The problem at this site is how to cover a surface where acidic and basic side chains sit close together, interspersed with small hydrophobic patches. Burying any of those charges costs hydration, which a binder has to repay with a suitable partner. The target is adenine phosphoribosyltransferase from a Candidatus Methanomethylophilaceae archaeon, and the binder is an antibody Fv. All structures here are computed, and the effect of each change is read from how a model rates the predicted interface, with nothing measured.

Target sequence: MEEIVKKGDYLALFSDAGAYEETMKGYMGMFDREVFDVILVSDKASSMFAAVLADRFKKCLIFDPKDVCKGCKVLIMADSLGDGQCLKKTAEAVEAQGGEVLRIGCIVEKSSEGARKSKLLRPYPFEALVLI

Starting Fv: VH: QVQLQQSDAELVKPGASVKISCKASGYDFTSRAIHWAKQKPEQGLEWIGYIRPRNGETKYNEKFKGKATLTADKSSSTAYMQLNSLTSEDSAVYFCKRDTPEHWGQGTTLTVSS VL: DIQMTQSPASLSVSVGETVTITCRASENIFNQLAWYQQKQGKSPQLLVYAAYDLMDGVPSRFSGSGSGTQYSLKINSLQSEDFGSYYCQHYFGSPWTFGGGTRLEIK

Predicted structure:
């Protein structure tokens, strides 16, 4: 999976049975500890993984922060984490609806773009399956 | 101010049970899991399990199933770990810890003396 | 269970030196690795989250790196307050196993 992710074609993760299984194992481990209500996602590849995860966890999937219910515990999924600006806006939008962001999970983190150094997402736990 | 205040050290006899408490303050107790860990003198740490105070769900290290029972009381914001059928191998310092963002309790020393 | 092999078990070094502590996981842990510092008689303190994310208040001389099954904690220009024990822990899947620890002693 790591080689596929480095090429930037995240949909190819579905076309390789080994890479798909490795990716799903990564997400299952990443989110297993959370008591969450809903997965929020909008990116294409992550939305497909989120649909499978939502079924396995018996939870709902939403695509717009406006659909967050007050008091909901939210997992946010995205394809990539760069500088964290888009994800911070998404997390703030969840909070504006009265939701709580429990964790942010990404396929890839581009460590040189500085999301961790800037501490922009520090209020939220976040992880990625691959670091580049 | 996040605090996890654990109960005092215990001295107990083999075969007894003990219940260690971990009182949380400074955050929403139901928002994060509480983990428990064991540390024997001059040895490493072992993860025992966690409890999700929101709904009471638990997950255990298989090594500690039957030994440890995790509970939580939302009204007092307190997590508990009961250890059963104590032996000298259970003598250790036990920590509670909030899941991320992490905060650790101060530890509770258990001494099982025959 | 995922086993964490931490090395070295102990190290005696002088202030100002650079130290590297390593952890090997028995399988891919997807960067879900934490590093802890523990002073004698105290609770562990989180230094690094997600393999390389340095926690607030931790000096920049500490750094985490690695991926897959191989991870490292590096301490540049060691200070007298850095002595103690260091542990890695994965949090990828149950059980959340710790490395055996590294005792760091300052000459």
């Amino acid at each position: 999976m790591e080689e596929i992710v480095k090429k930037g074609d995240y949909l190819a993760l579905f076309s390789d049975a080994g890479a798909y299984e490795e990716t799903m194992k990564g997400y299952m481990g990443m989110f297993d500890r959370e008591v969450f209500d809903v997965i929020l996602v909008s990116d294409k590849a992550s939305s497909m993984f989120a649909a499978v995860l939502a079924d396995r966890f018996k939870k709902c999937l939403i695509f717009d922060p406006k659909d967050v219910c007050k008091g909901c515990k939210v997992l946010i999924m995205a394809d990539s984490l760069g500088d964290g600006q888009c994800l911070k806006k998404t997390a703030e939008a969840v909070e504006a609806q009265g939701g709580e962001v429990l964790r942010i999970g990404c396929i890839v983190e581009k460590s040189s773009e500085g999301a961790r150094k800037s501490k922009l997402l520090r209020p939220y736990p976040f992880e990625a399956l691959v670091l580049i | 101010q996040v605090q996890l205040q654990q109960s005092d050290a215990e001295l107990v006899k083999p075969g007894a049970s003990v219940k260690i408490s971990c009182k949380a303050s400074g955050y929403d107790f139901t928002s994060r899991a509480i983990h428990w860990a064991k540390q024997k003198p001059e040895q490493g740490l072992e993860w025992i399990g966690y409890i999700r105070p929101r709904n009471g769900e638990t997950k255990y290290n298989e090594k500690f199933k039957g030994k440890a029972t995790l509970t939580a009381d939302k009204s007092s914001s307190t997590a508990y770990m009961q250890l059963n059928s104590l032996t000298s191998e259970d003598s250790a310092v036990y920590f509670c810890k909030r899941d991320t963002p992490e905060h650790w309790g101060q530890g509770t020393t258990l001494t099982v003396s025959s | 269970d995922i086993q964490m092999t931490q090395s070295p078990a102990s190290l005696s070094v002088s202030v100002g030196e650079t130290v590297t502590i390593t952890c090997r996981a028995s399988e891919n842990i997807f960067n879900q690795l934490a590093w802890y510092q523990q002073k004698q008689g105290k609770s562990p303190q989180l230094l690094v989250y997600a393999a390389y994310d340095l926690m607030d208040g931790v000096p920049s001389r500490f750094s985490g790196s690695g991926s897959g099954t191989q991870y490292s904690l590096k301490i540049n220009s060691l200070q007298s307050e850095d002595f103690g024990s260091y542990y890695c822990q994965h949090y990828f899947g149950s059980p959340w196993t710790f490395g055996g620890g590294t005792r760091l002693e300052i000459k």

Numbering runs sequentially along each chain, without an antibody numbering scheme. Each mutant is built on and compared with the best design so far, which I call the template.

Heavy-chain R54->H with light-chain F30->Q makes the modelled interaction weaker. In CDR-H2, histidine still touches target V35 but loses arginine's salt bridge to D37 and its contact with K73. In CDR-L1, phenylalanine lies against target M1, E22, G26 and L129, whereas glutamine keeps M1 and hydrogen-bonds to the E22 backbone. Either the lost charge pair or the reduced nonpolar cover could be responsible.

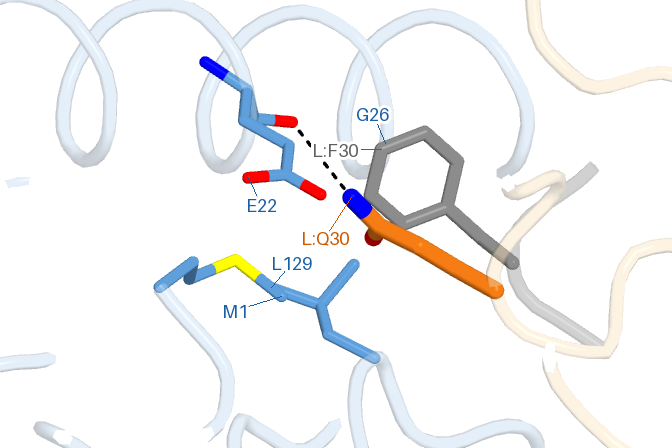
Light-chain F30->Q beside target M1, E22, G26 and L129, with the old side chain gray, the new one orange and target residues blue. Throughout, dashed lines are the polar contacts of just the one model drawn; a bond that most other predictions lack is treated as absent in the text.

Predicted affinity is also lower for heavy-chain R54->W plus N55->I. Neither new side chain finds a lasting partner, so the bridge to target D37 goes, along with these positions' contacts to V35 and K73, and the antibody shifts its pose. Extra hydrophobic bulk seems a poor match for this charged part of the site.

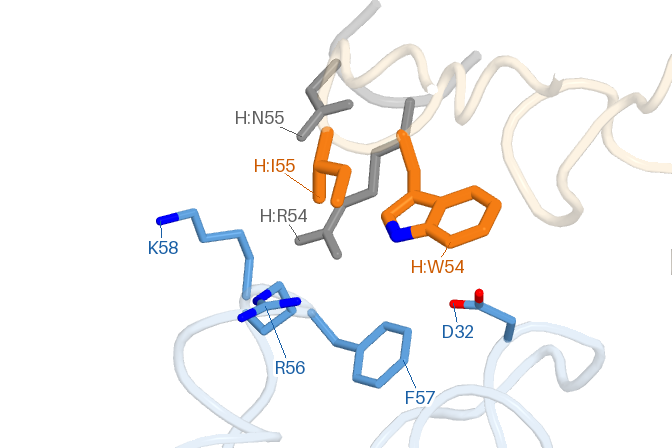
Heavy-chain R54->W and N55->I, with the old binder laid onto the new pose and target D32, R56, F57 and K58 drawn.

Light-chain Y91->D with F92->L comes out far behind in the prediction. In the template, these CDR-L3 aromatics cover target R33 and the helix carrying K25, G26 and G29, and Y91 also makes a backbone hydrogen bond to R33. The model cannot place the mutant reliably, so there are no new contacts to interpret.

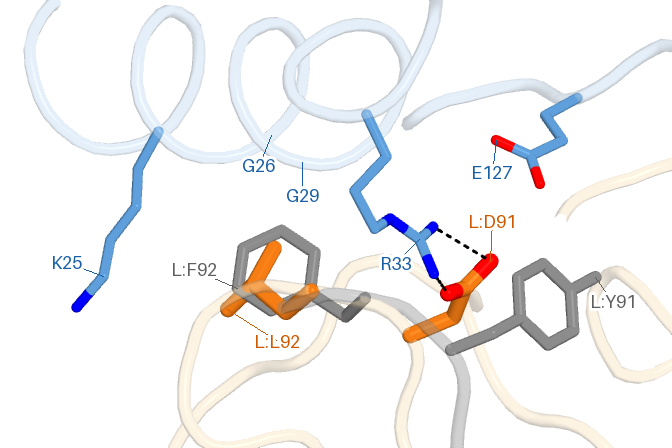
Light-chain Y91->D and F92->L, shown with target K25, G26, G29, R33 and E127.

Combining heavy-chain R54->H with light-chain F92->Y is predicted to be harmless, though it gains nothing and is not kept. Tyrosine stays against target K25 and G26, trading G29 for a hydrogen bond to the E22 backbone. H54 again lacks the bridge to target D37. That makes light-chain F30->Q the likelier culprit earlier, unless the tyrosine is compensating here.

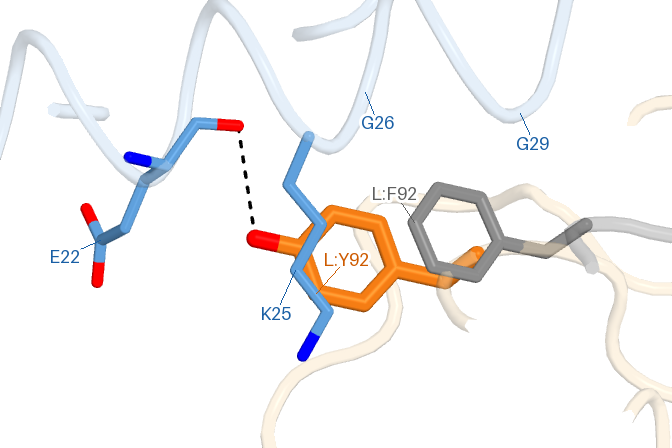
Light-chain F92->Y near target E22, K25, G26 and G29.

With heavy-chain R52->N and light-chain Q32->L, the modelled interaction gets stronger, and this becomes the template. Asparagine in CDR-H2 keeps the contact with target V35 while giving up a hydrogen bond to the D32 backbone. Leucine in CDR-L1 retains target M30 and also reaches E127, which gains a hydrogen bond from light-chain Y91. A nonpolar neighbour plausibly suits methionine better than an amide does, but the two changes cannot be separated.

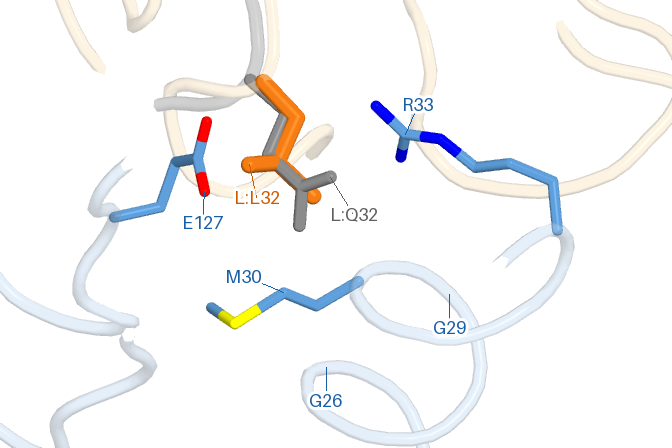
Light-chain Q32->L among target G26, G29, M30, R33 and E127.

Heavy-chain N52->H together with light-chain M55->E is predicted to be helpful, and both are carried into the new template. Histidine rests on target V35 as asparagine did. In CDR-L2, methionine only grazes target R122, while glutamate forms a salt bridge with it, joining the acidic light-chain D53 and D56. Elsewhere, heavy-chain S31 gains hydrogen bonds to target K73 and E100, and heavy-chain R32 loses its bridge to E100. The added charge pair is an attractive explanation, although the heavy chain may contribute too.

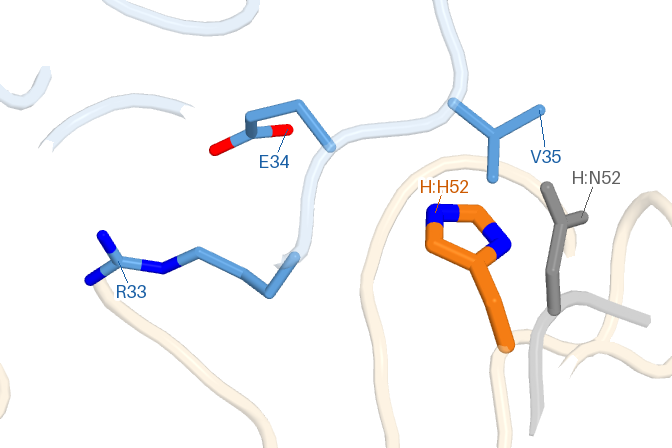
Heavy-chain N52->H next to target R33, E34 and V35.

For heavy-chain Y50->R with light-chain F30->Y, predicted affinity is lower. The CDR-H2 tyrosine lies against target R33; arginine abandons that contact for a hydrogen bond to the D32 backbone and brings a positive charge near R33. The light-chain tyrosine keeps target M1, E22 and G26 and bonds to the E22 backbone, but loses L129. Both changes swap packing for a polar contact, which may be a poor trade.

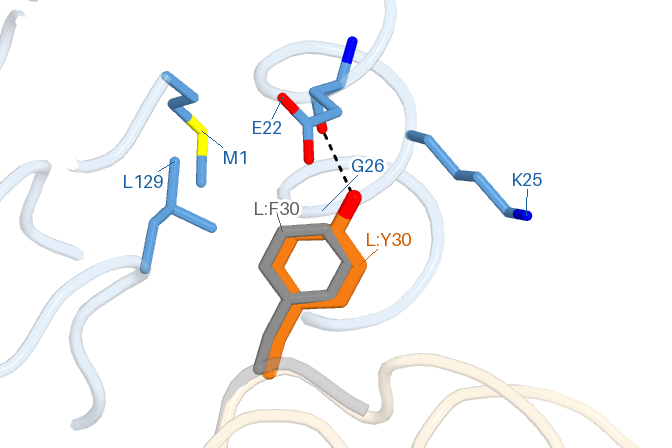
Light-chain F30->Y with target M1, E22, K25, G26 and L129.

Heavy-chain T30->Y and light-chain Y52->N leave the prediction about level, so the template stays. The CDR-H1 threonine hardly reaches target K73, and its replacement has no stable contact. The CDR-L2 tyrosine hydrogen-bonds to target E109 and covers S111, R116 and L131, which asparagine merely brushes. The contacts do not explain why so large a loss costs so little.

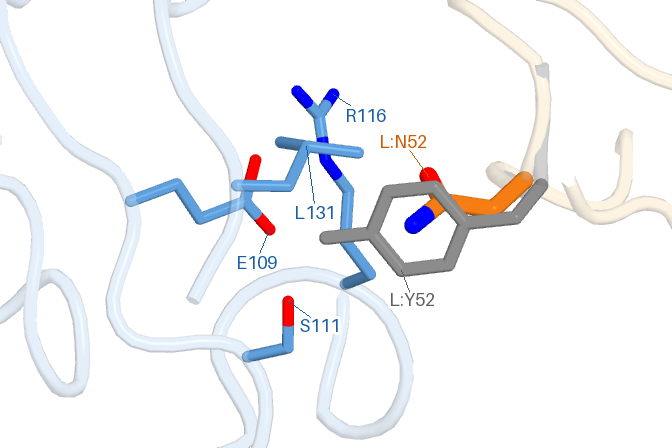
Light-chain Y52->N facing target E109, S111, R116 and L131.

The pair heavy-chain R32->E and light-chain E55->Q is predicted to be harmful. In CDR-H1, arginine lies on target L102 and hydrogen-bonds to its backbone, despite the nearby positive charge of R103. Glutamate cannot donate that bond and loses contact altogether. Glutamine, meanwhile, removes the salt bridge to target R122, and heavy-chain CDR-H3 comes off target P125. Either change could account for the decline.

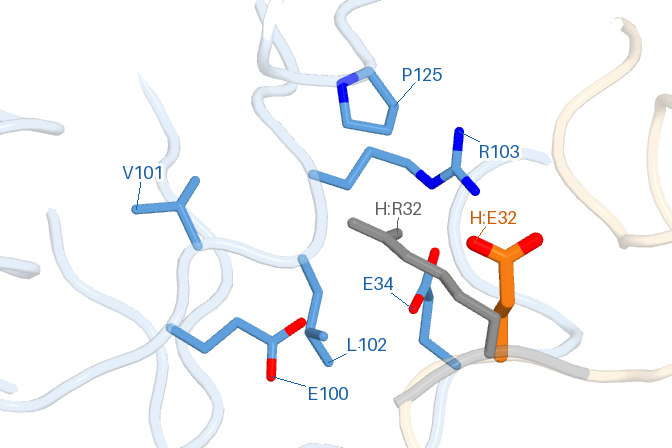
Heavy-chain R32->E near target E34, E100, L102, R103 and P125.

The modelled interaction gets much weaker with heavy-chain H52->N plus light-chain L32->F. The direct partners are unchanged: target V35 for the first position, M30 and E127 for the second. However, heavy-chain S31 and R32 lose their hydrogen bonds to target K73, E100 and L102, while R32 regains its bridge to E100. Since asparagine served in an earlier template, I suspect the rigid phenyl ring is too bulky, though the contacts do not establish this.

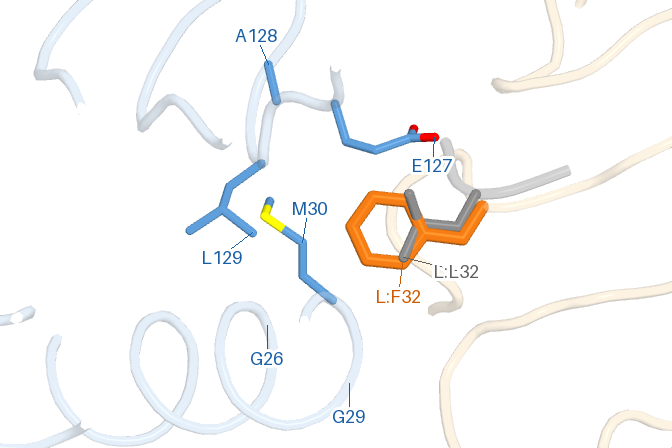
Light-chain L32->F among target G26, G29, M30, E127 and L129.

Heavy-chain R32->Y with light-chain D53->N falls far behind in the prediction. Tyrosine preserves both the packing and the backbone hydrogen bond at target L102. In CDR-L2, asparagine still touches and hydrogen-bonds to target R116, but the salt bridges to R116 and R122 are gone, and light-chain Y52 lets go of target E109. This points toward the lost negative charge, without clearing the tyrosine.

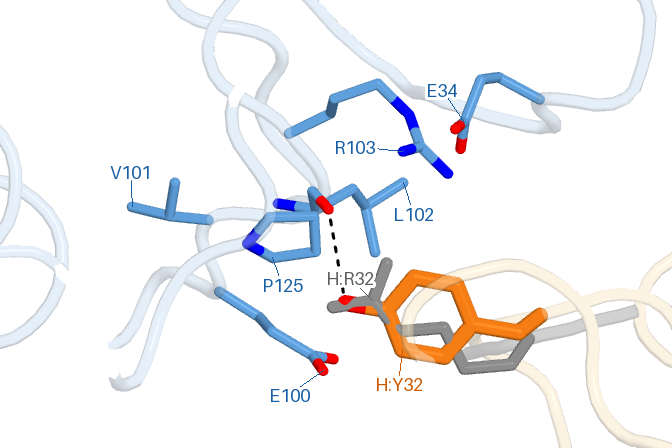
Heavy-chain R32->Y with target E34, E100, L102, R103 and P125.

Predicted affinity hardly moves with heavy-chain D99->E and light-chain Y49->K, and neither is adopted. The longer acid in CDR-H3 still bridges target R33 and R103, though it also approaches E34. The framework tyrosine only skims target R116 and F126, and lysine puts a like charge near R122. Preserving the CDR-H3 carboxylate may be why the pair is tolerated.

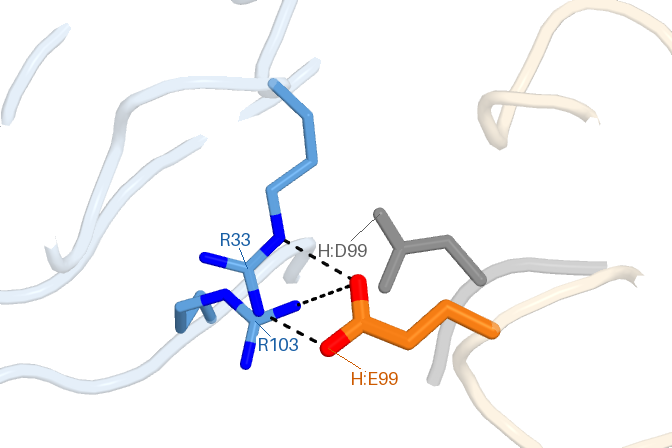
Heavy-chain D99->E with target R33 and R103.

Heavy-chain D99->S plus light-chain E55->L gives a much lower predicted affinity. Serine loses the bridges to target R33 and R103, and leucine makes no lasting contact in place of the bridge to R122. Heavy-chain D28 and S31 also lose their bonds to target K73. Removing acids from separate basic patches is a likely cause, but their shares are unknown.

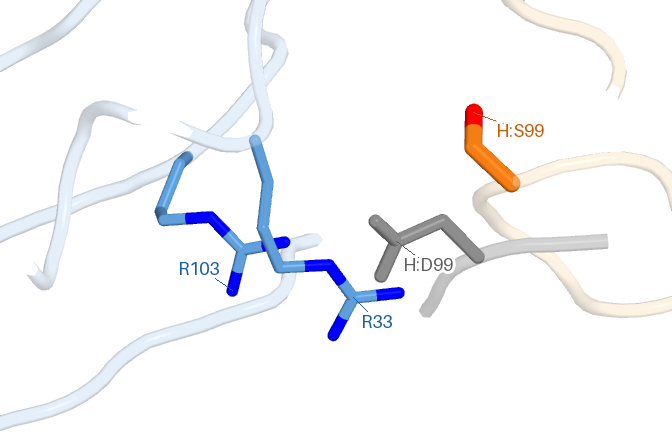
Heavy-chain D99->S with target R33 and R103.

Heavy-chain Y50->F with light-chain S94->E is predicted to be roughly neutral, and the template is retained. Phenylalanine has only a glancing contact with target R33, which also loses light-chain W96 but gains a backbone hydrogen bond from light-chain Y91. In CDR-L3, glutamate replaces a serine with no regular partner and sits near the like-charged target D32. Close packing by heavy-chain Y50 appears dispensable in this combination.

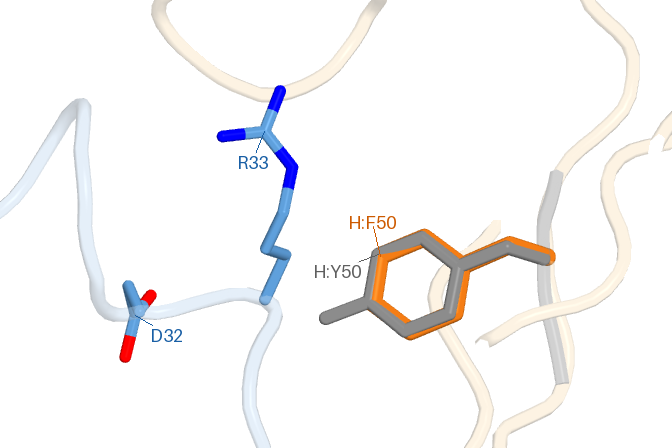
Heavy-chain Y50->F beside target D32 and R33.

Light-chain F30->Y with Y91->T comes out about even in the prediction and does not replace the template. Y30 again exchanges target L129 for a bond to the E22 backbone. Threonine gives up target E127 and only brushes G29 and R33. In hindsight, heavy-chain Y50->R looks the likelier liability in the other mutant carrying F30->Y. Position 91 also seems able to do without a ring, so the earlier Y91->D, F92->L result may reflect the added charge or the leucine.

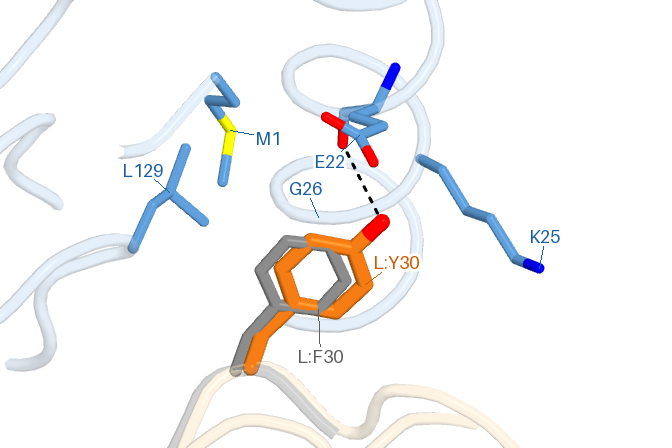
Light-chain F30->Y with target M1, E22, K25, G26 and L129.

The best design overall carries heavy-chain R52->H (by way of asparagine) and light-chain Q32->L and M55->E. It has a confidently modelled interface and comes out far ahead of the start in the prediction.

Final Fv: VH: QVQLQQSDAELVKPGASVKISCKASGYDFTSRAIHWAKQKPEQGLEWIGYIHPRNGETKYNEKFKGKATLTADKSSSTAYMQLNSLTSEDSAVYFCKRDTPEHWGQGTTLTVSS VL: DIQMTQSPASLSVSVGETVTITCRASENIFNLLAWYQQKQGKSPQLLVYAAYDLEDGVPSRFSGSGSGTQYSLKINSLQSEDFGSYYCQHYFGSPWTFGGGTRLEIK

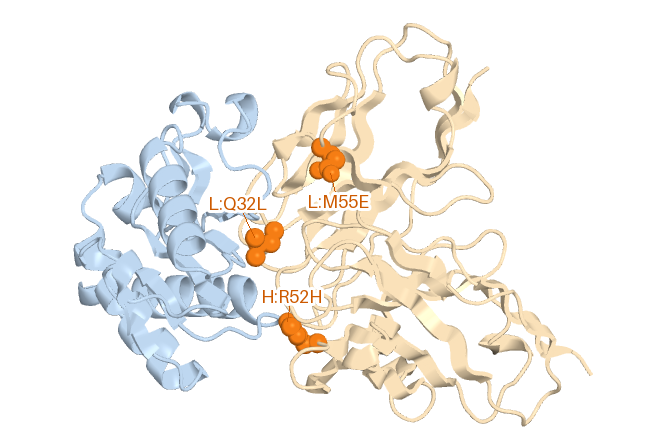
The whole final complex, with the target pale blue, the binder pale orange and the side chains that differ from the start as orange spheres.

What the predictions favor on this target, bearing in mind that every change comes paired with another, is acidic side chains facing its arginines. Light-chain D53, E55 and D56 meet the target's R116, K119 and R122 patch, and an aspartate or glutamate at heavy-chain 99 meets target R33 and R103. Every mutant that neutralizes light-chain 53, light-chain 55 or heavy-chain 99 is predicted to bind more weakly.

Along the target helix from E22 to M30, the predictions favor phenylalanine or tyrosine at light-chain 30 and 92, with leucine at light-chain 32. On the heavy chain, they favor histidine at 52 against target V35 and arginine at 32 against target L102. Light-chain 49, 52 and 94 appear more forgiving.

Besides removing those acids, the changes to be wary of are phenylalanine at light-chain 32, glutamine at light-chain 30, aspartate at light-chain 91 combined with leucine at 92, arginine at heavy-chain 50, and bulky hydrophobic residues at heavy-chain 54 and 55.